A binder of the bacterial FAD assembly factor SdhE faces a chemically mixed surface. Exposed aromatic rings lie among acidic and basic side chains, spread over helices and adjoining loops, so the binder must cover hydrophobic patches without burying charges that have no partner. All structures and binding effects described here are computed predictions, not experimental findings.

Target sequence: MNIVLTKNEALVLFEFLSRFNESDKKELFEDQAEEKVLWDIEALLERQLSEPFRRNYSKIIKQAREQVRDEIE

Starting minibinder, 91 residues: SISEYRRKVLRNFRRLVESTKQMLRLIEEASGNREEVEEIVAMGILRGNRYLGEMRQAVVESGGDPELAEVVDRITRLFRLLMKFIIEKLQ

Computed backbone of the complex, before any changes:
Amino acid sequence: MNIVLTKNEALVLFEFLSRFNESDKKELFEDQAEEKVLWDIEALLERQLSEPFRRNYSKIIKQAREQVRDEIE
Amino acid sequence: SISEYRRKVLRNFRRLVESTKQMLRLIEEASGNREEVEEIVAMGILRGNRYLGEMRQAVVESGGDPELAEVVDRITRLFRLLMKFIIEKLQ
Repeated sequence: MNIVLTKNEALVLFEFLSRFNESDKKELFEDQAEEKVLWDIEALLERQLSEPFRRNYSKIIKQAREQVRDEIE
Repeated sequence: SISEYRRKVLRNFRRLVESTKQMLRLIEEASGNREEVEEIVAMGILRGNRYLGEMRQAVVESGGDPELAEVVDRITRLFRLLMKFIIEKLQ
């Protein structure tokens, strides 16, 4: 099965998963398989991204979020 | 339980391995662009140290489990040796 993301969506999702997967959030999962899938998705996204290894990564993420977010905020 | 802390170490070890693999792929793709390679390595070290920090925190939270501490220490030494080797090749 394939899922297609824009570059900006992949960046936003990767940055969120990087932070989320580091946090203590066990109560949110019904099964540790859910947690494992999120770790696997983080790794899959990283394999497609060079931006996490750029010094201006924070700026890139800021711009990606602006492009993805809803306009009504 | 100790299995909780072992899983946290395992998860962050996998993050370290995947991040290091991506760093190496990007170094190869940079094809000798020294400034780009240095940037990739610098950011790779920062990311790797973050994951190692999470592993060390799991050892602290486990009450200093000696087997877990030894595993994390060994991983830390291996990562540092790899980074030292890469940095020396940039000189």

On the binder's first helix, R11 and R15 lie against target W39, while Q22, M23 and L26 gather around target F53. The second helix reaches the same ring through I40, M43 and R47, and its E39 forms a salt bridge with target R54. Each design is made from, and compared with, the best sequence so far, called the parent.

## Design 1

With K21->A, E36->R and M43->Q on the binder, predicted binding is about level with the parent. Binder position 21 has no lasting contact as either residue. The new R36 hydrogen-bonds to the backbone of target F53 but brings positive charge near target R54, while binder Q43 keeps methionine's packing against target F53, R54 and R55. Gains and costs may cancel, and the parent is retained.

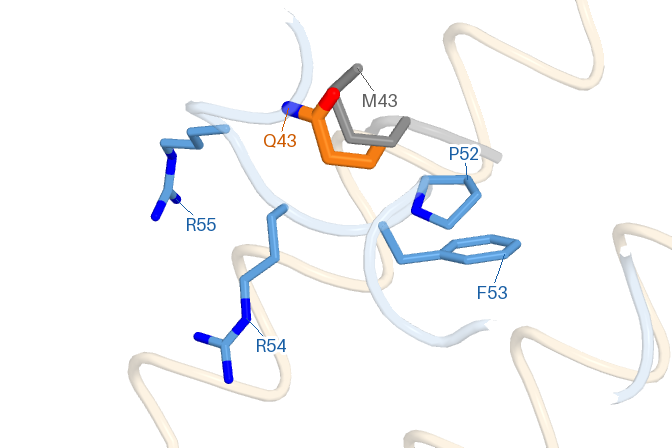
M43->Q beside target P52, F53, R54 and R55, with the old side chain gray, the new one orange and target residues blue. The close-ups each come from a single predicted structure, whose polar contacts are dashed; some don't hold up in repeat predictions, and the text doesn't count them.

## Design 2

The predicted effect of R11->Q, L26->I and R47->S is much weaker binding. In the parent, binder R11 and R47 pair with target E35 and E46, respectively, and binder L26 rests on target S50 and F53. Losing both salt bridges is a plausible cause, but the variant cannot be placed reliably on the target, so its contacts are unknown.

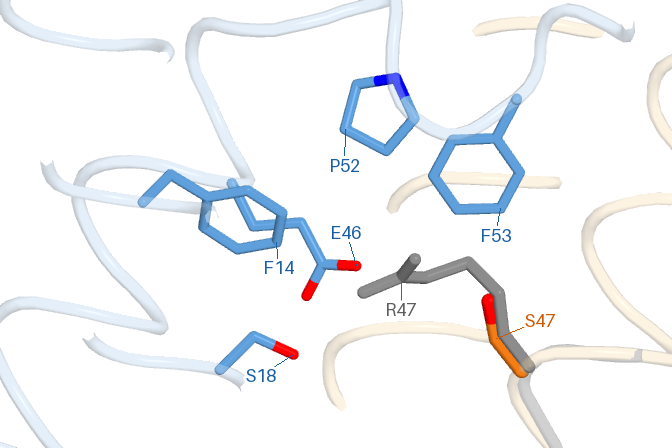
R47->S, overlaid on the parent's pose, with target F14, S18, E46, P52 and F53.

## Design 3

Relative to the parent, L26->H, R47->Y and E54->H are predicted to make a far poorer binder. No trustworthy binding geometry emerges. Binder L26 and R47 both border target F53 in the parent; rings may fit poorly in their place, and tyrosine cannot reproduce the salt bridge to target E46.

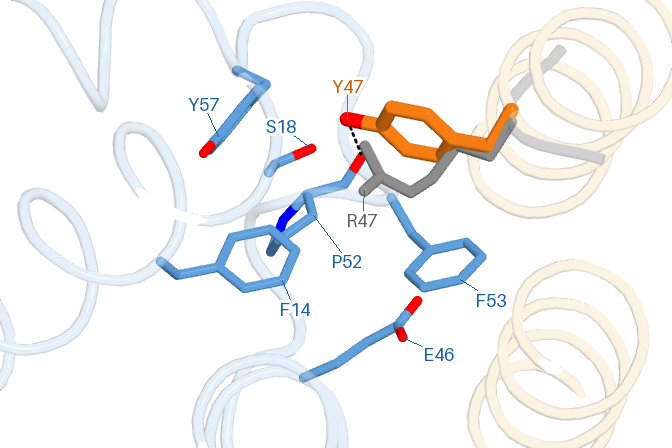
R47->Y with target F14, S18, E46, P52, F53 and Y57.

## Design 4

For M43->Q, E54->D and F79->Y, the predicted outcome is a loss of affinity. Binder Q43 again preserves its loop contacts, and position 79, on the third helix, stays out of steady contact. The shorter D54 gives up packing against target E22 yet keeps a negative charge beside it, which may account for part of the loss.

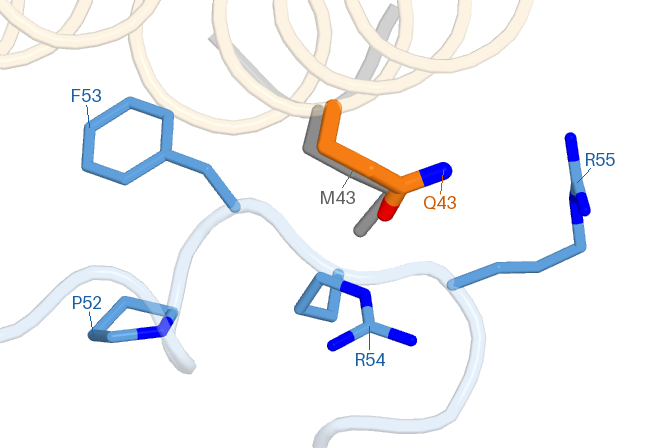
M43->Q with target P52, F53, R54 and R55.

## Design 5

With E18->A, R25->K and M43->N on the binder, computed binding falls below the parent's. Binder position 18 shifts its contact from target A43 to target R47, which the new K25 only grazes. Binder N43 keeps contact with target F53 and hydrogen-bonds to its backbone, but no longer covers target R54 and R55. That reduced coverage may outweigh the polar contacts gained.

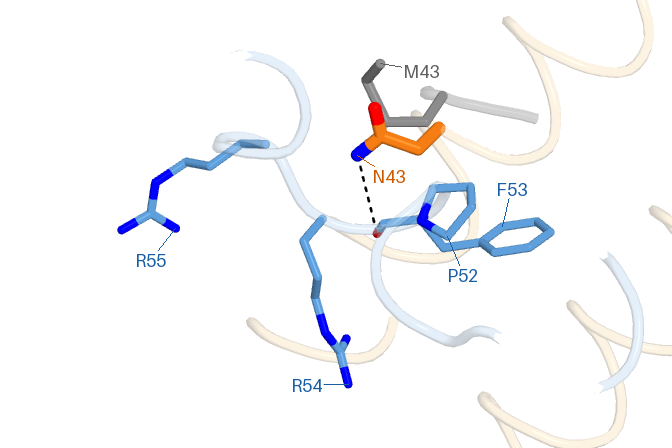
M43->N beside target P52, F53, R54 and R55.

## Design 6

The expected effect of R11->W, S19->L and L26->Y is weaker binding. The tryptophan spreads over target Q32, E35, K36 and W39, the leucine meets target F53, and the tyrosine adds a hydrogen bond to the backbone of target L49. Against these gains, the salt bridge to target E35 disappears and binder Q22 leaves target E46. The contacts do not clearly explain why the balance is unfavorable.

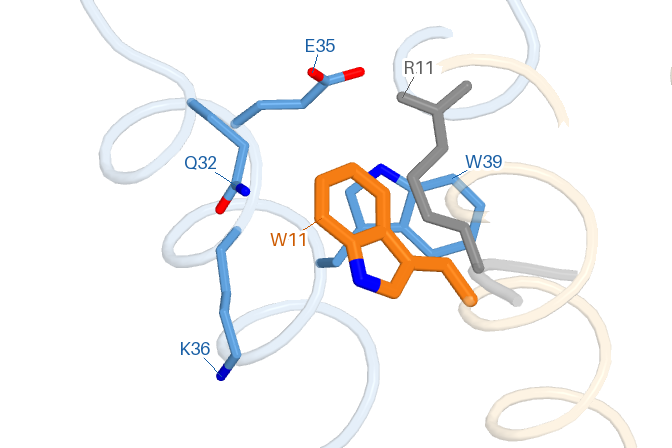
R11->W with target Q32, E35, K36 and W39.

## Design 7

Compared with the parent, E36->Q, E39->M and R50->E give a much poorer predicted binder, for which no dependable complex is obtained. Methionine removes the charge that pairs binder E39 with target R54, and reversing binder R50 puts an acid where target E22 had a basic partner. Disrupting both ends of the second helix's contact surface could explain the decline.

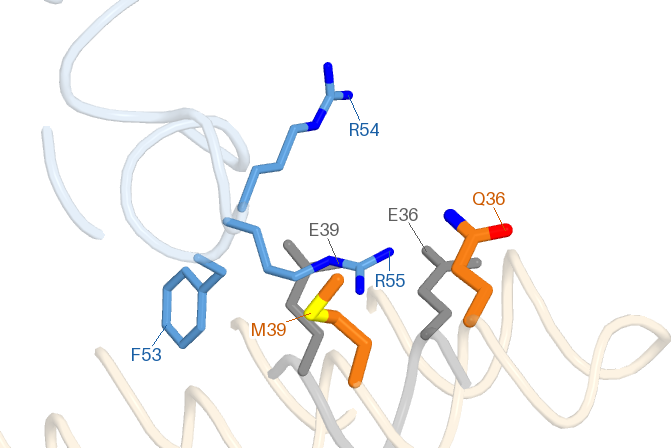
E39->M and E36->Q with target F53, R54 and R55.

## Design 8

The prediction for E4->R, R47->P and E54->F is reduced affinity. Binder R4 turns a salt bridge with target K26 into a meeting of like charges. Proline abandons arginine's contacts with target F14, E46, P52 and F53, and may also distort the helix. Binder F54 lies against target E22 without charge repulsion, but any benefit is hidden in this combination.

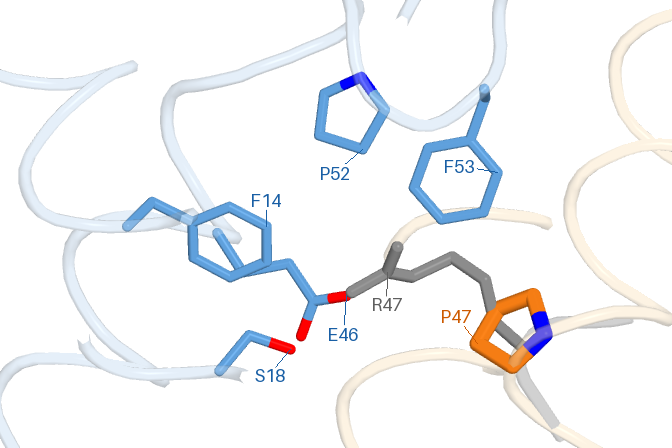
R47->P with target F14, S18, E46, P52 and F53.

## Design 9

With S19->A, Q22->L and M43->E, modelled binding is down on the parent. Binder A19 settles against target E46, but L22, while still touching target F53, cannot make glutamine's hydrogen bonds to the backbones of target E46 and L49. Binder E43 retains only target F53 of methionine's partners. A looser hold on the target loop is a reasonable inference.

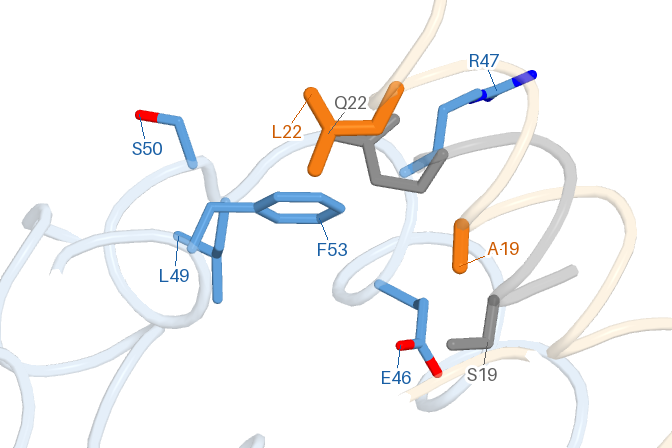
Q22->L and S19->A with target E46, R47, L49, S50 and F53.

## Design 10

The predicted effect of E18->A, E36->R and E54->L is stronger binding. Binder A18 contacts target R47 instead of A43, binder R36 hydrogen-bonds to the backbone of target F53, and binder Y51 gains a hydrogen bond to target E46. Leucine keeps the packing against target E22 while removing an acid from beside it.

The first two substitutions have already appeared in designs that did not improve, so relief of this repulsion is an attractive explanation, although it is never tested alone. All three are carried into the new parent.

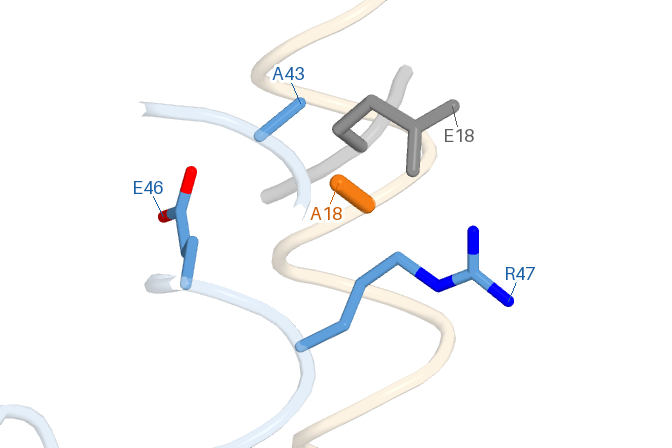
E18->A with target A43, E46 and R47.

## Design 11

Relative to this parent, R11->K, A18->V and E39->P are predicted to make a far poorer binder. The lysine stays on target W39 and bonds to the backbone of target N21, but approaches the like charge of target K25. The valine meets target A43 and E46. Proline forfeits the salt bridge to target R54 and the backbone hydrogen bond to target R55, and binder R36 also lets go, suggesting wider disruption at the loop.

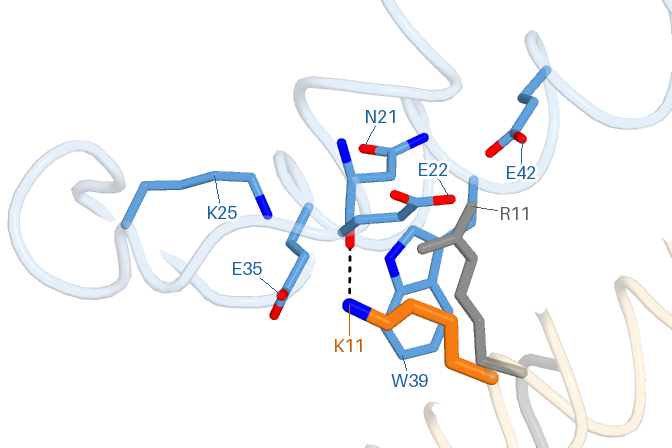
R11->K with target N21, E22, K25, E35, W39 and E42.

## Design 12

For R11->F, A18->V and A42->E, the predicted outcome is a gain of affinity. Binder F11 rests on target N21 as well as W39, while binder R7 now pairs with target E35 and also meets W39. The valine exchanges alanine's contact with target R47 for target A43 and E46. Binder E42 forms a salt bridge with target R55, which alanine scarcely reaches.

Nonpolar packing and charge pairing probably both contribute, though their shares cannot be separated. This design becomes the parent.

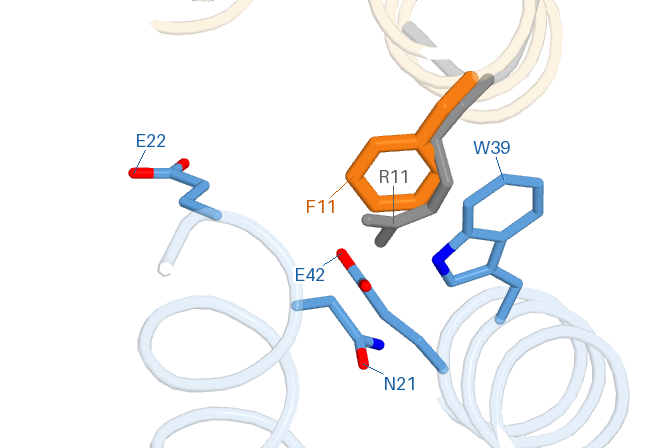
R11->F with target N21, E22, W39 and E42.

## Design 13

With Q22->Y, R36->D and L54->K on the binder, predicted binding drops far below the parent's. The tyrosine touches target R47 and L49 but loses both F53 and the hydrogen bond to the L49 backbone. The aspartate disengages despite being opposite in charge to target R54, while the lysine still lies against target E22. The lost loop contacts seem the likeliest cause.

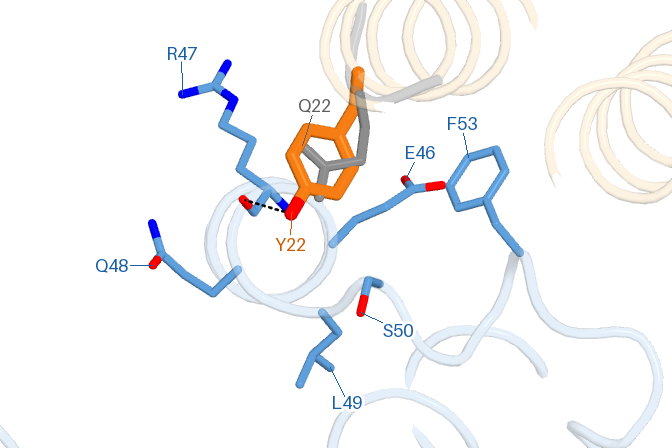
Q22->Y with target E46, R47, Q48, L49, S50 and F53.

## Design 14

The expected effect of F11->M, R25->L and E39->Y is much weaker binding. Methionine keeps target W39 but not N21, and leucine loses arginine's hydrogen bond to the backbone of target R47. Tyrosine lies along target F53, R54 and R55 without glutamate's salt bridge or hydrogen bond, and binder E42 parts from target R55. Added bulk apparently does not replace these polar interactions.

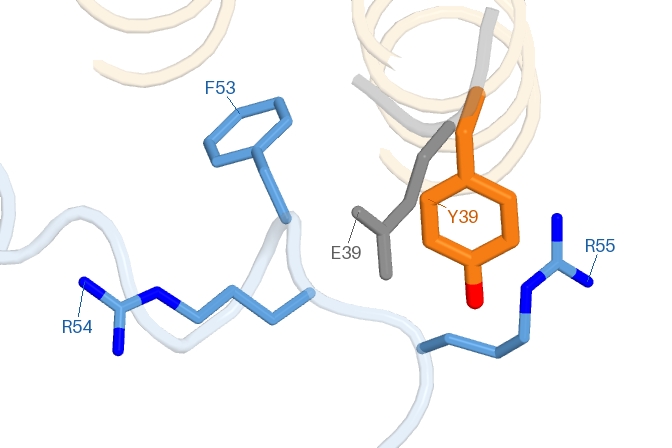
E39->Y with target F53, R54 and R55.

## Design 15

Against the parent, F11->E, Q22->E and L26->G yield a far poorer predicted binder, whose placement is too uncertain to assign contacts. Judging from the parent, the substitutions replace the ring on target W39 with a charge, remove the amide that bonds to target L49, and strip away a side chain covering target S50 and F53. Any of these could matter.

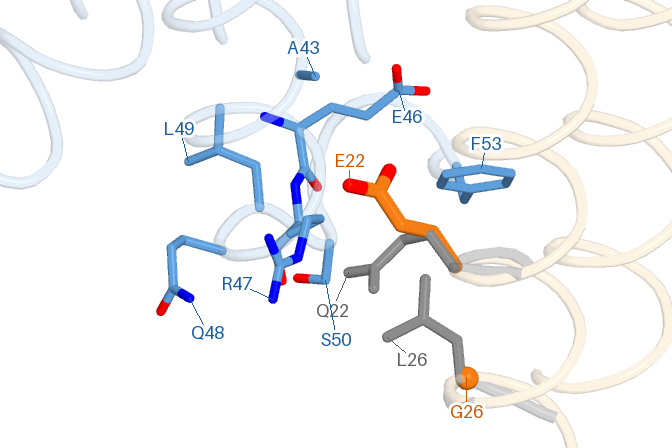
Q22->E and L26->G, overlaid on the parent's pose, with target A43, E46 to S50, and F53.

## Design 16

The prediction for R14->N, V18->Q and L26->T is a large loss of affinity. Asparagine loses the salt bridge to target D40. Glutamine only brushes target E46, where valine sits against both A43 and E46, and threonine hardly reaches target S50 and F53. The first helix thus appears to loosen at several points, despite some contacts gained elsewhere.

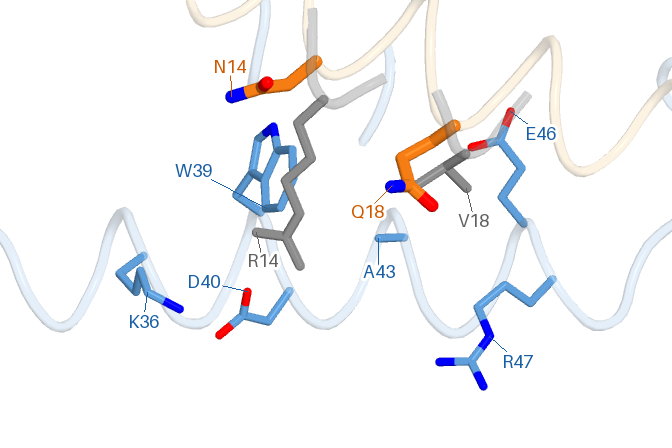
V18->Q and R14->N with target K36, W39, D40, A43, E46 and R47.

## Design 17

With R7->F, R36->Q and R47->A, computed binding is lower than the parent's. Binder F7 loses the salt bridge to target E35 and makes only glancing contact with target W39. Neither Q36 nor A47 of the binder holds a steady contact, so their predecessors' interactions with target E46, P52, F53 and R54 vanish. Arginine's reach and polar tip probably matter at one or more of these positions.

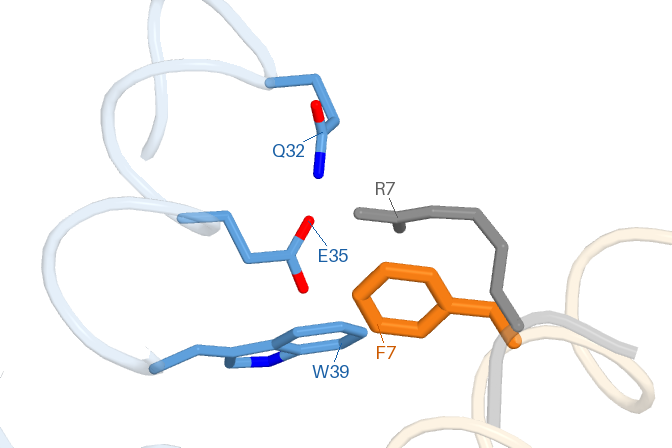
R7->F with target Q32, E35 and W39.

## What the site favors

The best predicted binder overall is design 12, which differs from the start by R11->F, E18->V, E36->R, A42->E and E54->L and has a confidently modelled interface.

Final sequence: SISEYRRKVLFNFRRLVVSTKQMLRLIEEASGNRERVEEIVEMGILRGNRYLGLMRQAVVESGGDPELAEVVDRITRLFRLLMKFIIEKLQ

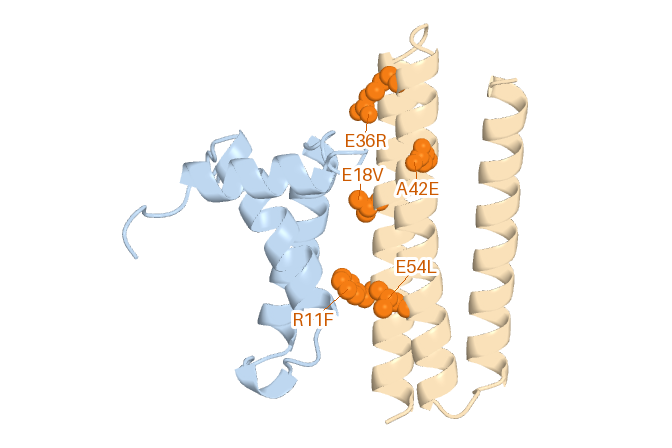
The final complex, with the target pale blue, the binder pale orange and side chains that differ from the start as orange spheres.

Because substitutions always come in groups, preferences at single positions remain inferences. The predictions favor enclosing target F53 with binder M23, L26 and M43, together with Q22 and R47, which also make polar contacts to target L49 and E46, respectively. Beside this cluster, they favor glutamates at binder positions 39 and 42 for target R54 and R55, and arginines at 25 and 36 that reach the target backbone.

Along the target's helices, the favored binder offers phenylalanine at position 11 to target W39, a compact nonpolar residue at 18 to target A43, and leucine rather than an acid at 54 beside target E22. Binder R7, R14, R15 and R50 complement target E35, D40, E42 and E22.

The predictions discourage prolines in the contacting helices and trading polar anchors for bulk. Every design that replaces binder Q22, L26, E39 or R47 fares worse, making these the first residues to preserve.